# Recognizing a hydrophobic patch with an acidic edge on a bacterial carrier domain

A site that places hydrocarbon beside carboxylates poses a double problem: a binder must cover the nonpolar surface closely while leaving the charges paired or in water. Here a nanobody faced such a site on a bacterial carrier domain-containing protein. All structures were generated by a model, and all effects on binding were predicted from those structures rather than measured.

Target sequence: MSEKIKKFVIHTIEKKGKLPNNCEIDSFNYIDSGYVDSMGIIKFVLNIEAEFEIELTESDMESPEFKTIGGLVNIIRKKITE

Starting nanobody: QVQLVESGGGVVQTGDSLMLSCTVSGHTLRNSVVGWFRQTPRKQREFVAAIYVRYNIAIYGNSVKGRFTVSRDNAKNMVYLRMNSLKPEDTAVYFCAVGSLYSYPAGQPGEYDYWGQGTQVTVSS

Predicted structure:
Amino acid sequence: MSEKIKKFVIHTIEKKGKLPNNCEIDSFNYIDSGYVDSMGIIKFVLNIEAEFEIELTESDMESPEFKTIGGLVNIIRKKITE
Amino acid sequence: QVQLVESGGGVVQTGDSLMLSCTVSGHTLRNSVVGWFRQTPRKQREFVAAIYVRYNIAIYGNSVKGRFTVSRDNAKNMVYLRMNSLKPEDTAVYFCAVGSLYSYPAGQPGEYDYWGQGTQVTVSS
Repeated sequence: MSEKIKKFVIHTIEKKGKLPNNCEIDSFNYIDSGYVDSMGIIKFVLNIEAEFEIELTESDMESPEFKTIGGLVNIIRKKITE
Repeated sequence: QVQLVESGGGVVQTGDSLMLSCTVSGHTLRNSVVGWFRQTPRKQREFVAAIYVRYNIAIYGNSVKGRFTVSRDNAKNMVYLRMNSLKPEDTAVYFCAVGSLYSYPAGQPGEYDYWGQGTQVTVSS
């Protein structure tokens, strides 16, 4: 389950360009690195919600976990199991 | 029945601040985008700002960025537009509008489902 979630997240982020080859994926901050910016975040979140049939909220998006790939995968996994 | 009522308009001086309110009844805003638009008699409706309510994310038109702030009050089902450093060019009728979060309406007036009647803001030199 978590690997399926991670694959989707990475694929969606990589629409703007490949991730660095030598980065630790789970700790990669895809927000601060500019892969998803303030204008694109709404589409990004809506794509996630549609794929996994979940709702993300302000409190999820304000969480420091939201900014990293591993943290986002954990948030999504928890929403799926609720 | 969905109804939107703008309030807080008036006559102010250049450099003043004003806060407009949009009160929404008959529709819960959680899965909505609330947009602010403005219109003068000779021009088409201009996008001012919008808020994606569930995410608490705001976007702004270029002419107001840095001067205007949009915010929400979920308990009151209201959205606010705080207008600072007002200029004569900001004189207009201001409208709030509600659209679906899922249609992603932002600055596209045709994508909004419900509109208020508008409130006049006049900024004197």

Numbering runs sequentially along each chain and follows no antibody convention. The target's helices presented Met39, Ile42, Val45, Leu46 and Met61, bordered by Glu49, Glu55 and Glu58. The nanobody met the nonpolar residues with its CDR2 and CDR3 loops and formed salt bridges to the glutamates through Arg30, Arg54 and Arg72. Each variant was made from, and compared with, the best design at that point, called the parent sequence.

## Tyr55Phe and Tyr104Ser

With Tyr55Phe and Tyr104Ser, the modelled complex seemed about as tightly bound. In CDR2, Phe55 gave up tyrosine's hydrogen bond to target Glu49 and lay against Ile42, Val45 and Met61. In CDR3, Ser104 lost tyrosine's hold on target Met39, Ile42 and Lys43. The nanobody shifted, bringing its Leu101 onto target Leu46 and breaking hydrogen bonds to Glu58. The contacts did not explain why these losses cost so little. The parent sequence was kept.

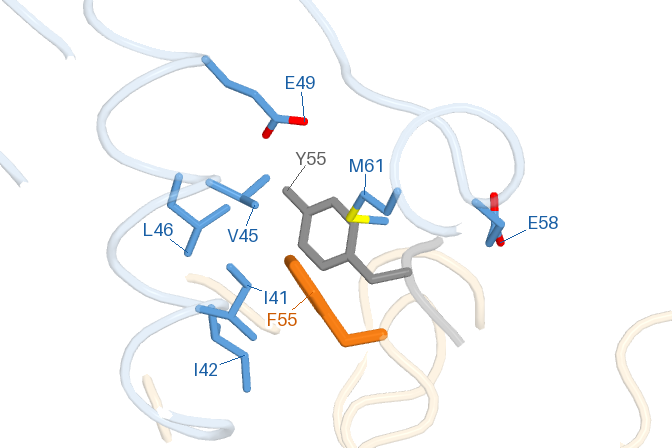
Tyr55Phe, with the old side chain gray, the new one orange, and target residues including Ile42, Val45, Glu49 and Met61 blue. Throughout, dashed lines are the polar contacts of just the one model drawn; the discussion ignores those that don't recur across predictions.

## Tyr55Asp and Leu101Val

Under Tyr55Asp and Leu101Val, predicted affinity fell sharply. Binder Tyr55 had rested on target Val45, Glu49 and Met61, while Leu101 in CDR3 had only grazed target Leu46. The variant could not be placed reliably and was dropped. A carboxylate between nonpolar residues and a glutamate was a plausible liability, although its effect was not isolated.

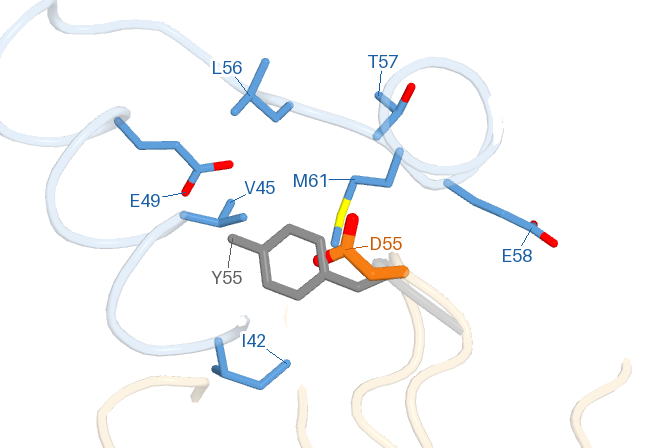
Tyr55Asp, superimposed on the parent's pose, near target Val45, Glu49 and Met61.

## Arg30Ser and Leu101Glu

For Arg30Ser with Leu101Glu, the prediction was much weaker binding. Arg30 in CDR1 had formed a salt bridge with target Glu55, and binder Leu101 had lain at the edge of target Leu46. No dependable binding geometry emerged. Removing a positive charge while adding a negative one may have been too much beside an acidic surface, and the starting sequence remained the parent.

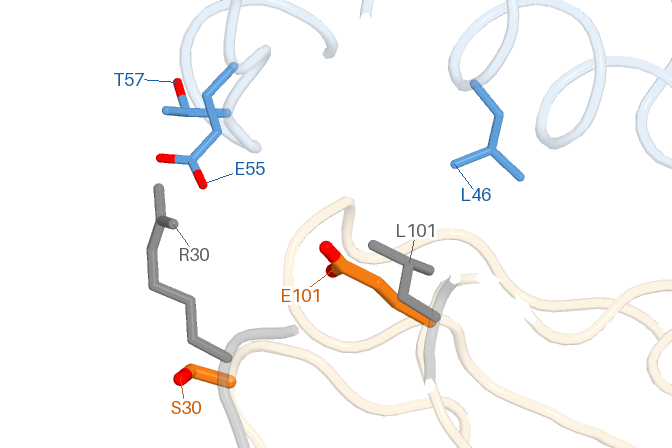
Arg30Ser and Leu101Glu with target Leu46, Glu55 and Thr57.

## Thr28Asp, Ile57Phe and Leu101Glu

Set against the parent sequence, Thr28Asp, Ile57Phe and Leu101Glu produced a near tie in predicted binding. Where binder Ile57 had met target Ile42, the larger Phe57 also reached Ile41 and Met61. Binder residue 28 made no lasting contact in either form, and Glu101 stayed peripheral. New contacts with target Ser38 and Gly40 appeared, but binder Arg54 lost its packing against target Glu55 and its backbone hydrogen bond to Glu58. Gains and losses may have cancelled, and the variant was not adopted.

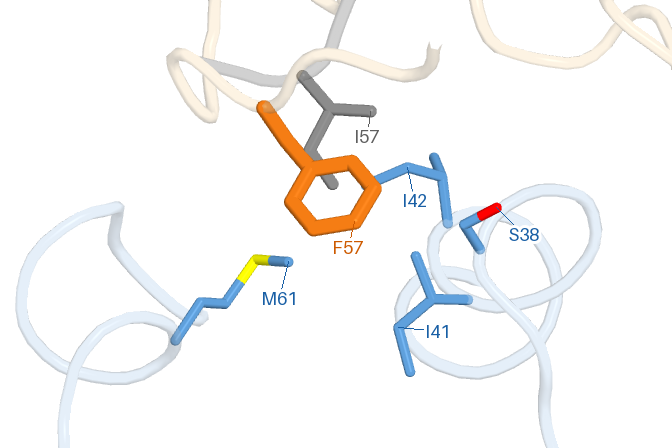
Ile57Phe among target Ser38, Ile41, Ile42 and Met61.

## Tyr55Leu, Ile57Phe and Leu101Glu

Tyr55Leu, Ile57Phe and Leu101Glu were predicted to make the nanobody bind better. Leu55 left tyrosine's contacts with target Val45 and Glu49, settling against Thr57 and Met61. Phe57 extended beyond target Ile42 to Ser38, Ile41 and Met61, while Glu101, like the leucine before it, merely brushed target Leu46. Binder Ala106 also reached target Met39, though the backbone hydrogen bond to Glu58 was again lost.

Comparison with the preceding variant suggested that leucine suited position 55 better than tyrosine when Phe57 was alongside, although the two also differed at position 28. This variant became the parent sequence.

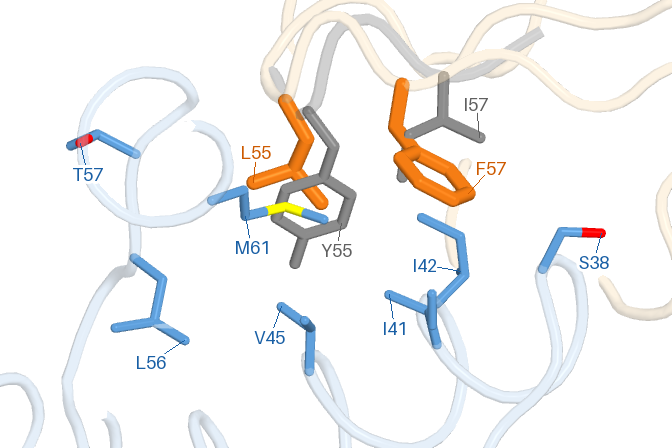
Tyr55Leu and Ile57Phe with target Ile41, Ile42, Thr57 and Met61.

## Leu55Phe and Pro105Ser

With Leu55Phe and Pro105Ser, the modelled complex seemed far more loosely bound. Phe55 kept target Met61 but exchanged Thr57 for Ile42, Val45 and Leu46, and binder Phe57 lost target Ile41 while gaining Met39. Ser105 gave up proline's contact with target Met39. Crowding between the two aromatic rings or a slacker CDR3 could have been responsible. Neither substitution was kept.

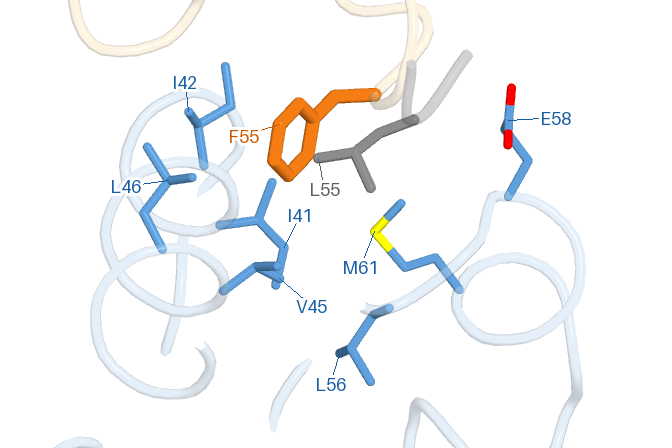
Leu55Phe near target Ile42, Val45, Leu46 and Met61.

## Ala106Pro and Gln108Glu

Under Ala106Pro and Gln108Glu, computed affinity rose. Pro106 lay against target Met39 as alanine had, and binder residue 108 had no persistent partner before or after. Elsewhere, binder Leu55 gained target Leu56 and binder Ile59 gained target Ile42, although Glu101 drew near the like charge of target Glu55. Proline restricts the backbone and may have steadied CDR3, but the two substitutions were not separated here. Both entered the parent sequence.

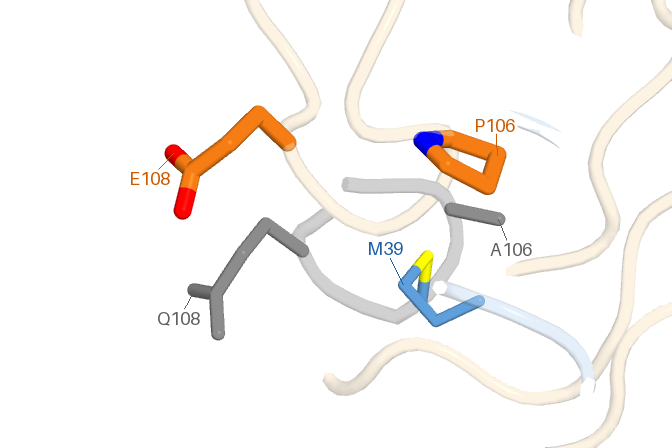
Ala106Pro and Gln108Glu with target Met39.

## Arg54Ile and Tyr102Asn

For Arg54Ile with Tyr102Asn, the computed verdict was far worse binding. Binder Arg54 had paired with target Glu49 and Glu55 and hydrogen-bonded to the backbone of Leu56, whereas binder Tyr102 had only skimmed target Leu46 and Glu49. The variant's placement was too uncertain to assign contacts. Isoleucine can supply none of arginine's polar interactions, making it the likelier cause. The parent sequence stood.

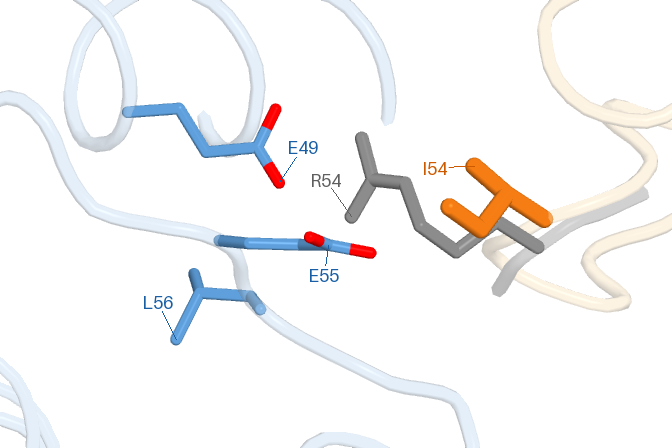
Arg54Ile beside target Glu49, Glu55 and Leu56.

## Ser103Glu and Tyr104Trp

Between the parent sequence and the variant with Ser103Glu and Tyr104Trp, predicted binding was about even. Trp104 covered the same target residues as tyrosine, namely Met39, Ile42, Lys43 and Leu46, and Glu103 lost serine's faint contact with target Leu46. Binder Leu55 slipped from target Leu56 and binder Ile59 from target Ile42, perhaps offset by Glu101 moving away from target Glu55. The parent was retained.

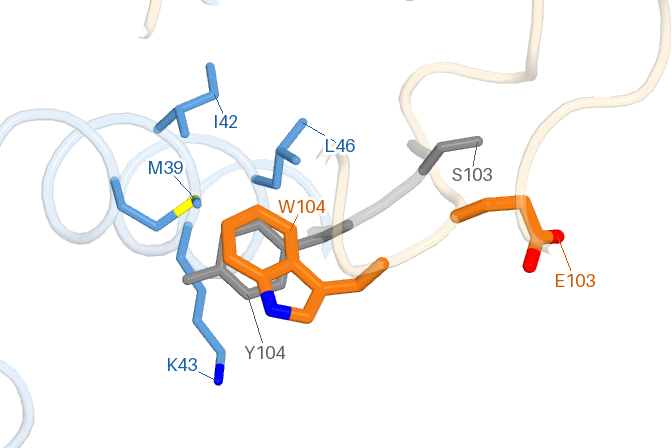
Tyr104Trp and Ser103Glu with target Met39, Ile42, Lys43 and Leu46.

## Leu55Ser and Ser103Pro

Leu55Ser and Ser103Pro were predicted to make the nanobody bind much worse. Leu55 had fitted against target Leu56, Thr57 and Met61, while Ser103 had scarcely reached target Leu46. No trustworthy arrangement of the complex was found. A small polar serine may have left the leucine's site unfilled, or proline may have distorted CDR3. The variant was discarded.

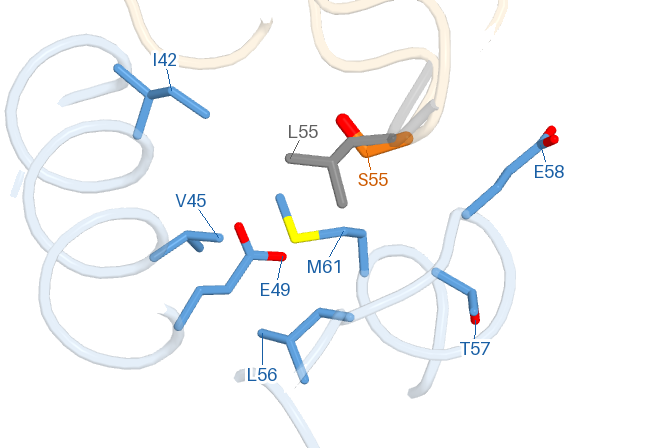
Leu55Ser, superimposed on the parent's pose, near target Leu56, Thr57 and Met61.

## Leu55Val and Pro106Glu

With Leu55Val and Pro106Glu, the predicted association was far looser. The shorter Val55 retained target Met61 but lost Leu56 and Thr57. Glu106 still touched target Met39, yet binder Tyr104 no longer did, and binder Ile59 lost target Ile42. Reduced reach in CDR2 and the loss of proline's rigidity in CDR3 were both reasonable explanations. The parent sequence was unchanged.

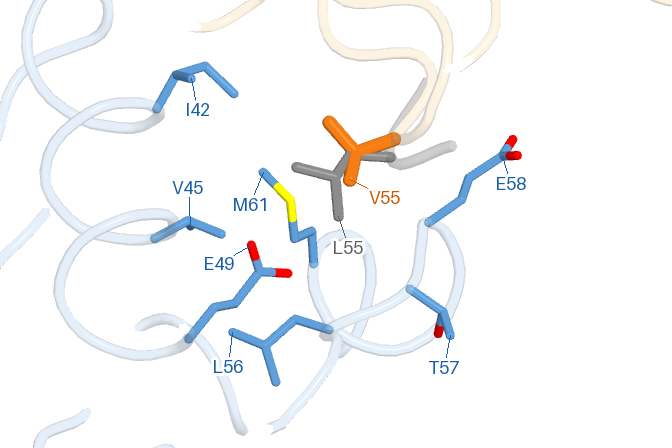
Leu55Val near target Val45, Leu56, Thr57 and Met61.

## Leu55Ile and Ser103His

Under Leu55Ile and Ser103His, predicted affinity went down. Ile55 held target Thr57 and Met61 but not Leu56, and His103 lost serine's marginal contact with target Leu46. A hydrogen bond gained between binder Tyr104 and the target's Met39 backbone did not make up the difference. Isoleucine branches closer to the backbone than its isomer leucine, so shape may have mattered, though histidine could have contributed. Neither was carried forward.

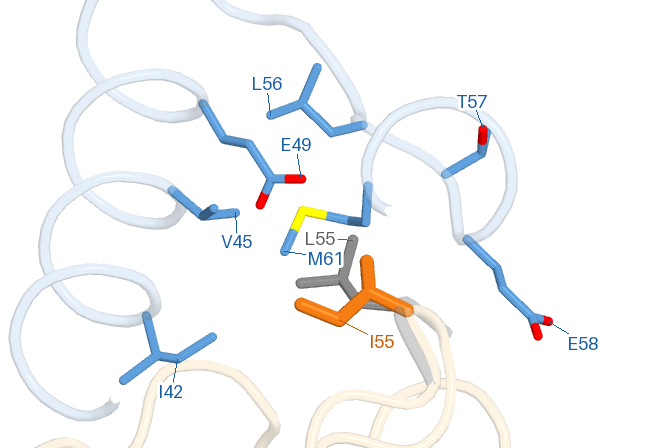
Leu55Ile with target Leu56, Thr57 and Met61.

## Thr28Asp, Gly107Asp and Glu111Asn

For Thr28Asp, Gly107Asp and Glu111Asn, the prediction was no appreciable difference in binding. Binder positions 28 and 111 had no stable contact before or after. Asp107 reached target Met39, which glycine had not, and binder Tyr104 gained a hydrogen bond to that methionine's backbone. These additions brought no evident net benefit, and the parent sequence stayed.

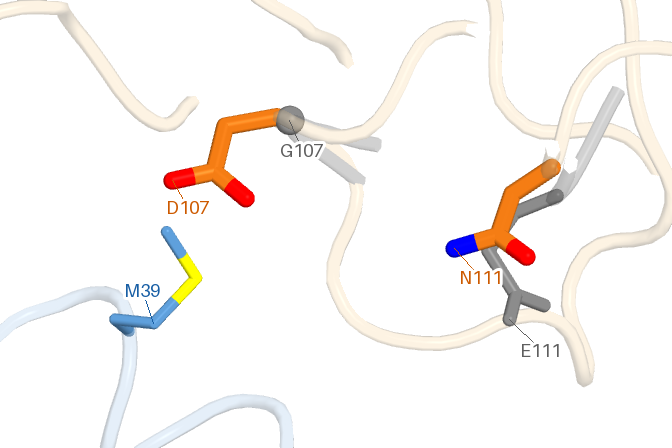
Gly107Asp and Glu111Asn with target Met39.

## Arg54Met and Ile59Val

When Arg54Met and Ile59Val were weighed against the parent sequence, the predicted advantage lay heavily with the parent. Met54 lay along target Glu55 and Thr57 and made a backbone hydrogen bond with Glu58, but arginine's salt bridges were gone. Val59 kept target Met39 while losing Ser38 and Ile42. Neutral packing seemed a poor replacement for charge pairing, although the smaller valine may have shared the cost. The variant was set aside.

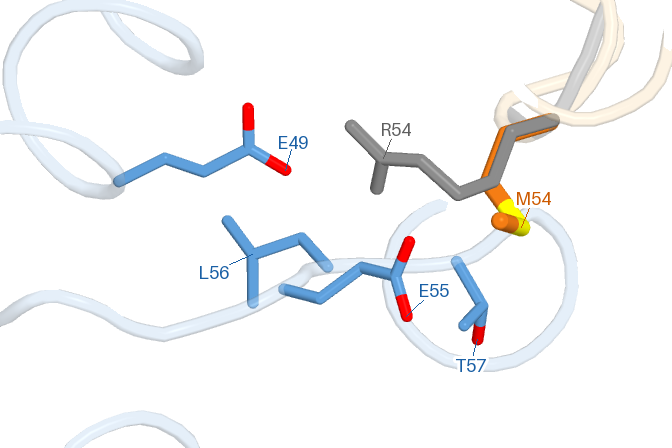
Arg54Met beside target Glu49, Glu55, Leu56 and Thr57.

## Tyr104Trp and Pro106Ala

Tyr104Trp and Pro106Ala made the nanobody a poorer binder in the prediction. Trp104 kept target Met39, Ile42 and Lys43 but lost Leu46, and Ala106 only brushed the target's Met39, on which proline had rested. Packing by binder Leu55 and Ile59 also diminished. Because tryptophan had been tolerated alongside Ser103Glu, suspicion fell on the loss of proline. The parent sequence was kept.

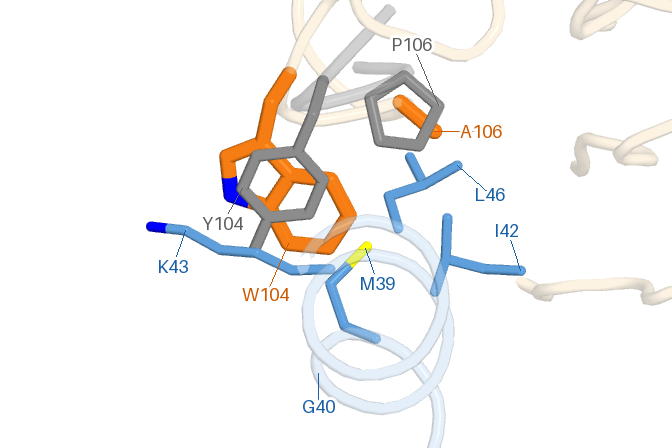
Tyr104Trp and Pro106Ala with target Met39, Ile42, Lys43 and Leu46.

## Tyr102Lys and Gly107Asp

With Tyr102Lys and Gly107Asp, the modelled complex seemed more tightly bound. Lys102, like tyrosine, made only glancing contact with target Leu46 and Glu49. Asp107 added a contact with target Met39, and binder Tyr104 hydrogen-bonded to that residue's backbone.

The same gains had accompanied Gly107Asp earlier without improvement, hinting that lysine helped through longer-range attraction to the target's glutamates. That earlier variant carried other substitutions, however, so lysine's part remained an inference. Both changes joined the parent sequence.

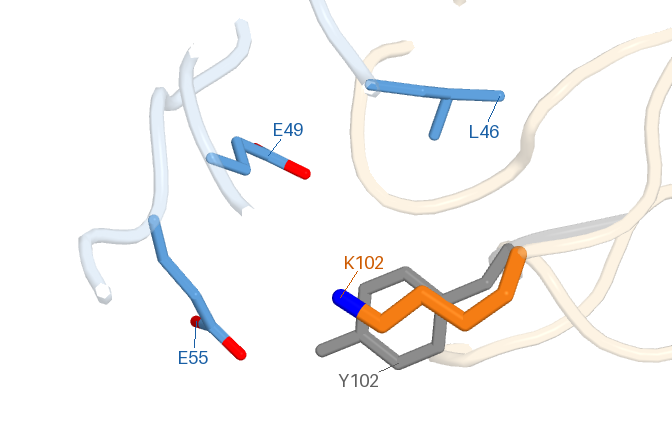
Tyr102Lys near target Leu46, Glu49 and Glu55.

## Arg30Thr, Ser100Asp and Glu111Asn

Under Arg30Thr, Ser100Asp and Glu111Asn, computed affinity held roughly steady. Thr30 lost arginine's salt bridge to target Glu55, while binder positions 100 and 111 remained without a regular partner. The bridge appeared dispensable in this setting, as ion pairs competing with water often are. The parent sequence was retained.

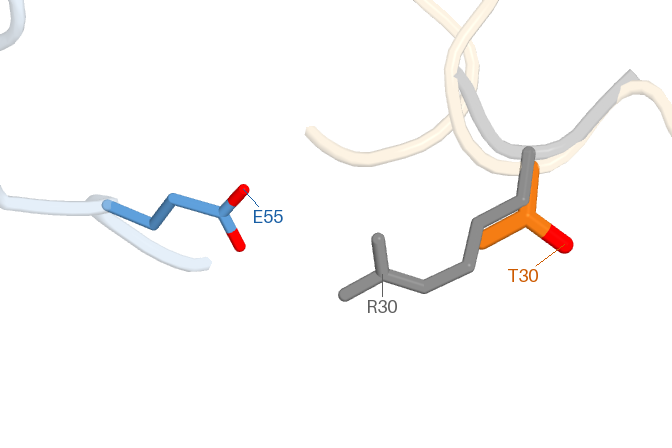
Arg30Thr with target Glu55.

## The resulting nanobody

The best design combined Tyr55Leu, Ile57Phe, Leu101Glu, Tyr102Lys, Ala106Pro, Gly107Asp and Gln108Glu. It was predicted to bind far better than the starting nanobody, and its interface was modelled with confidence.

Final sequence: QVQLVESGGGVVQTGDSLMLSCTVSGHTLRNSVVGWFRQTPRKQREFVAAIYVRLNFAIYGNSVKGRFTVSRDNAKNMVYLRMNSLKPEDTAVYFCAVGSEKSYPPDEPGEYDYWGQGTQVTVSS

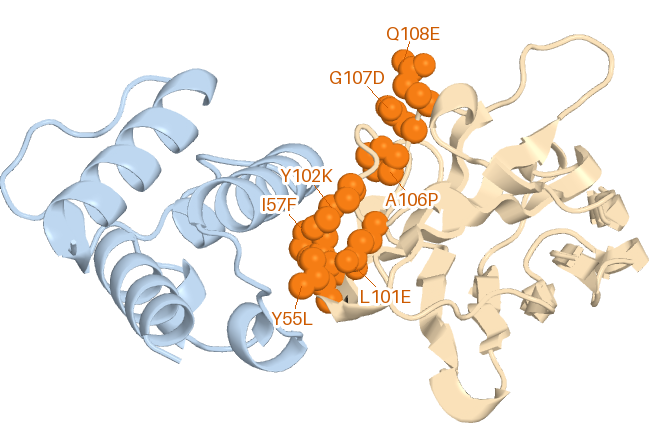
The whole final complex, with the target pale blue, the nanobody pale orange, and side chains that differ from the start as orange spheres.

## What the target asks of a binder

The predictions favored a closely fitted hydrophobic CDR2: leucine at binder position 55 against target Leu56, Thr57 and Met61, phenylalanine at 57 across target Ile41, Ile42 and Met61, and isoleucine at 59 over target Met39 and Ile42. In CDR3 they favored an aromatic residue at 104 along the target helix from Met39 to Leu46, with proline at 106 beside target Met39.

At the acidic edge, the preferred design kept binder Arg54 paired with target Glu49 and placed Lys102 nearby. Framework Arg72 paired with target Glu58 but was never varied, while binder Arg30 was replaceable in one of two settings.

The changes to avoid, on these predictions, were neutral residues at binder position 54, replacement of Leu55 by smaller, β-branched or aromatic side chains, and removal of the prolines at 105 and 106. Each was tested alongside another substitution, so the recurring patterns at positions 54 and 55 were the firmest guide.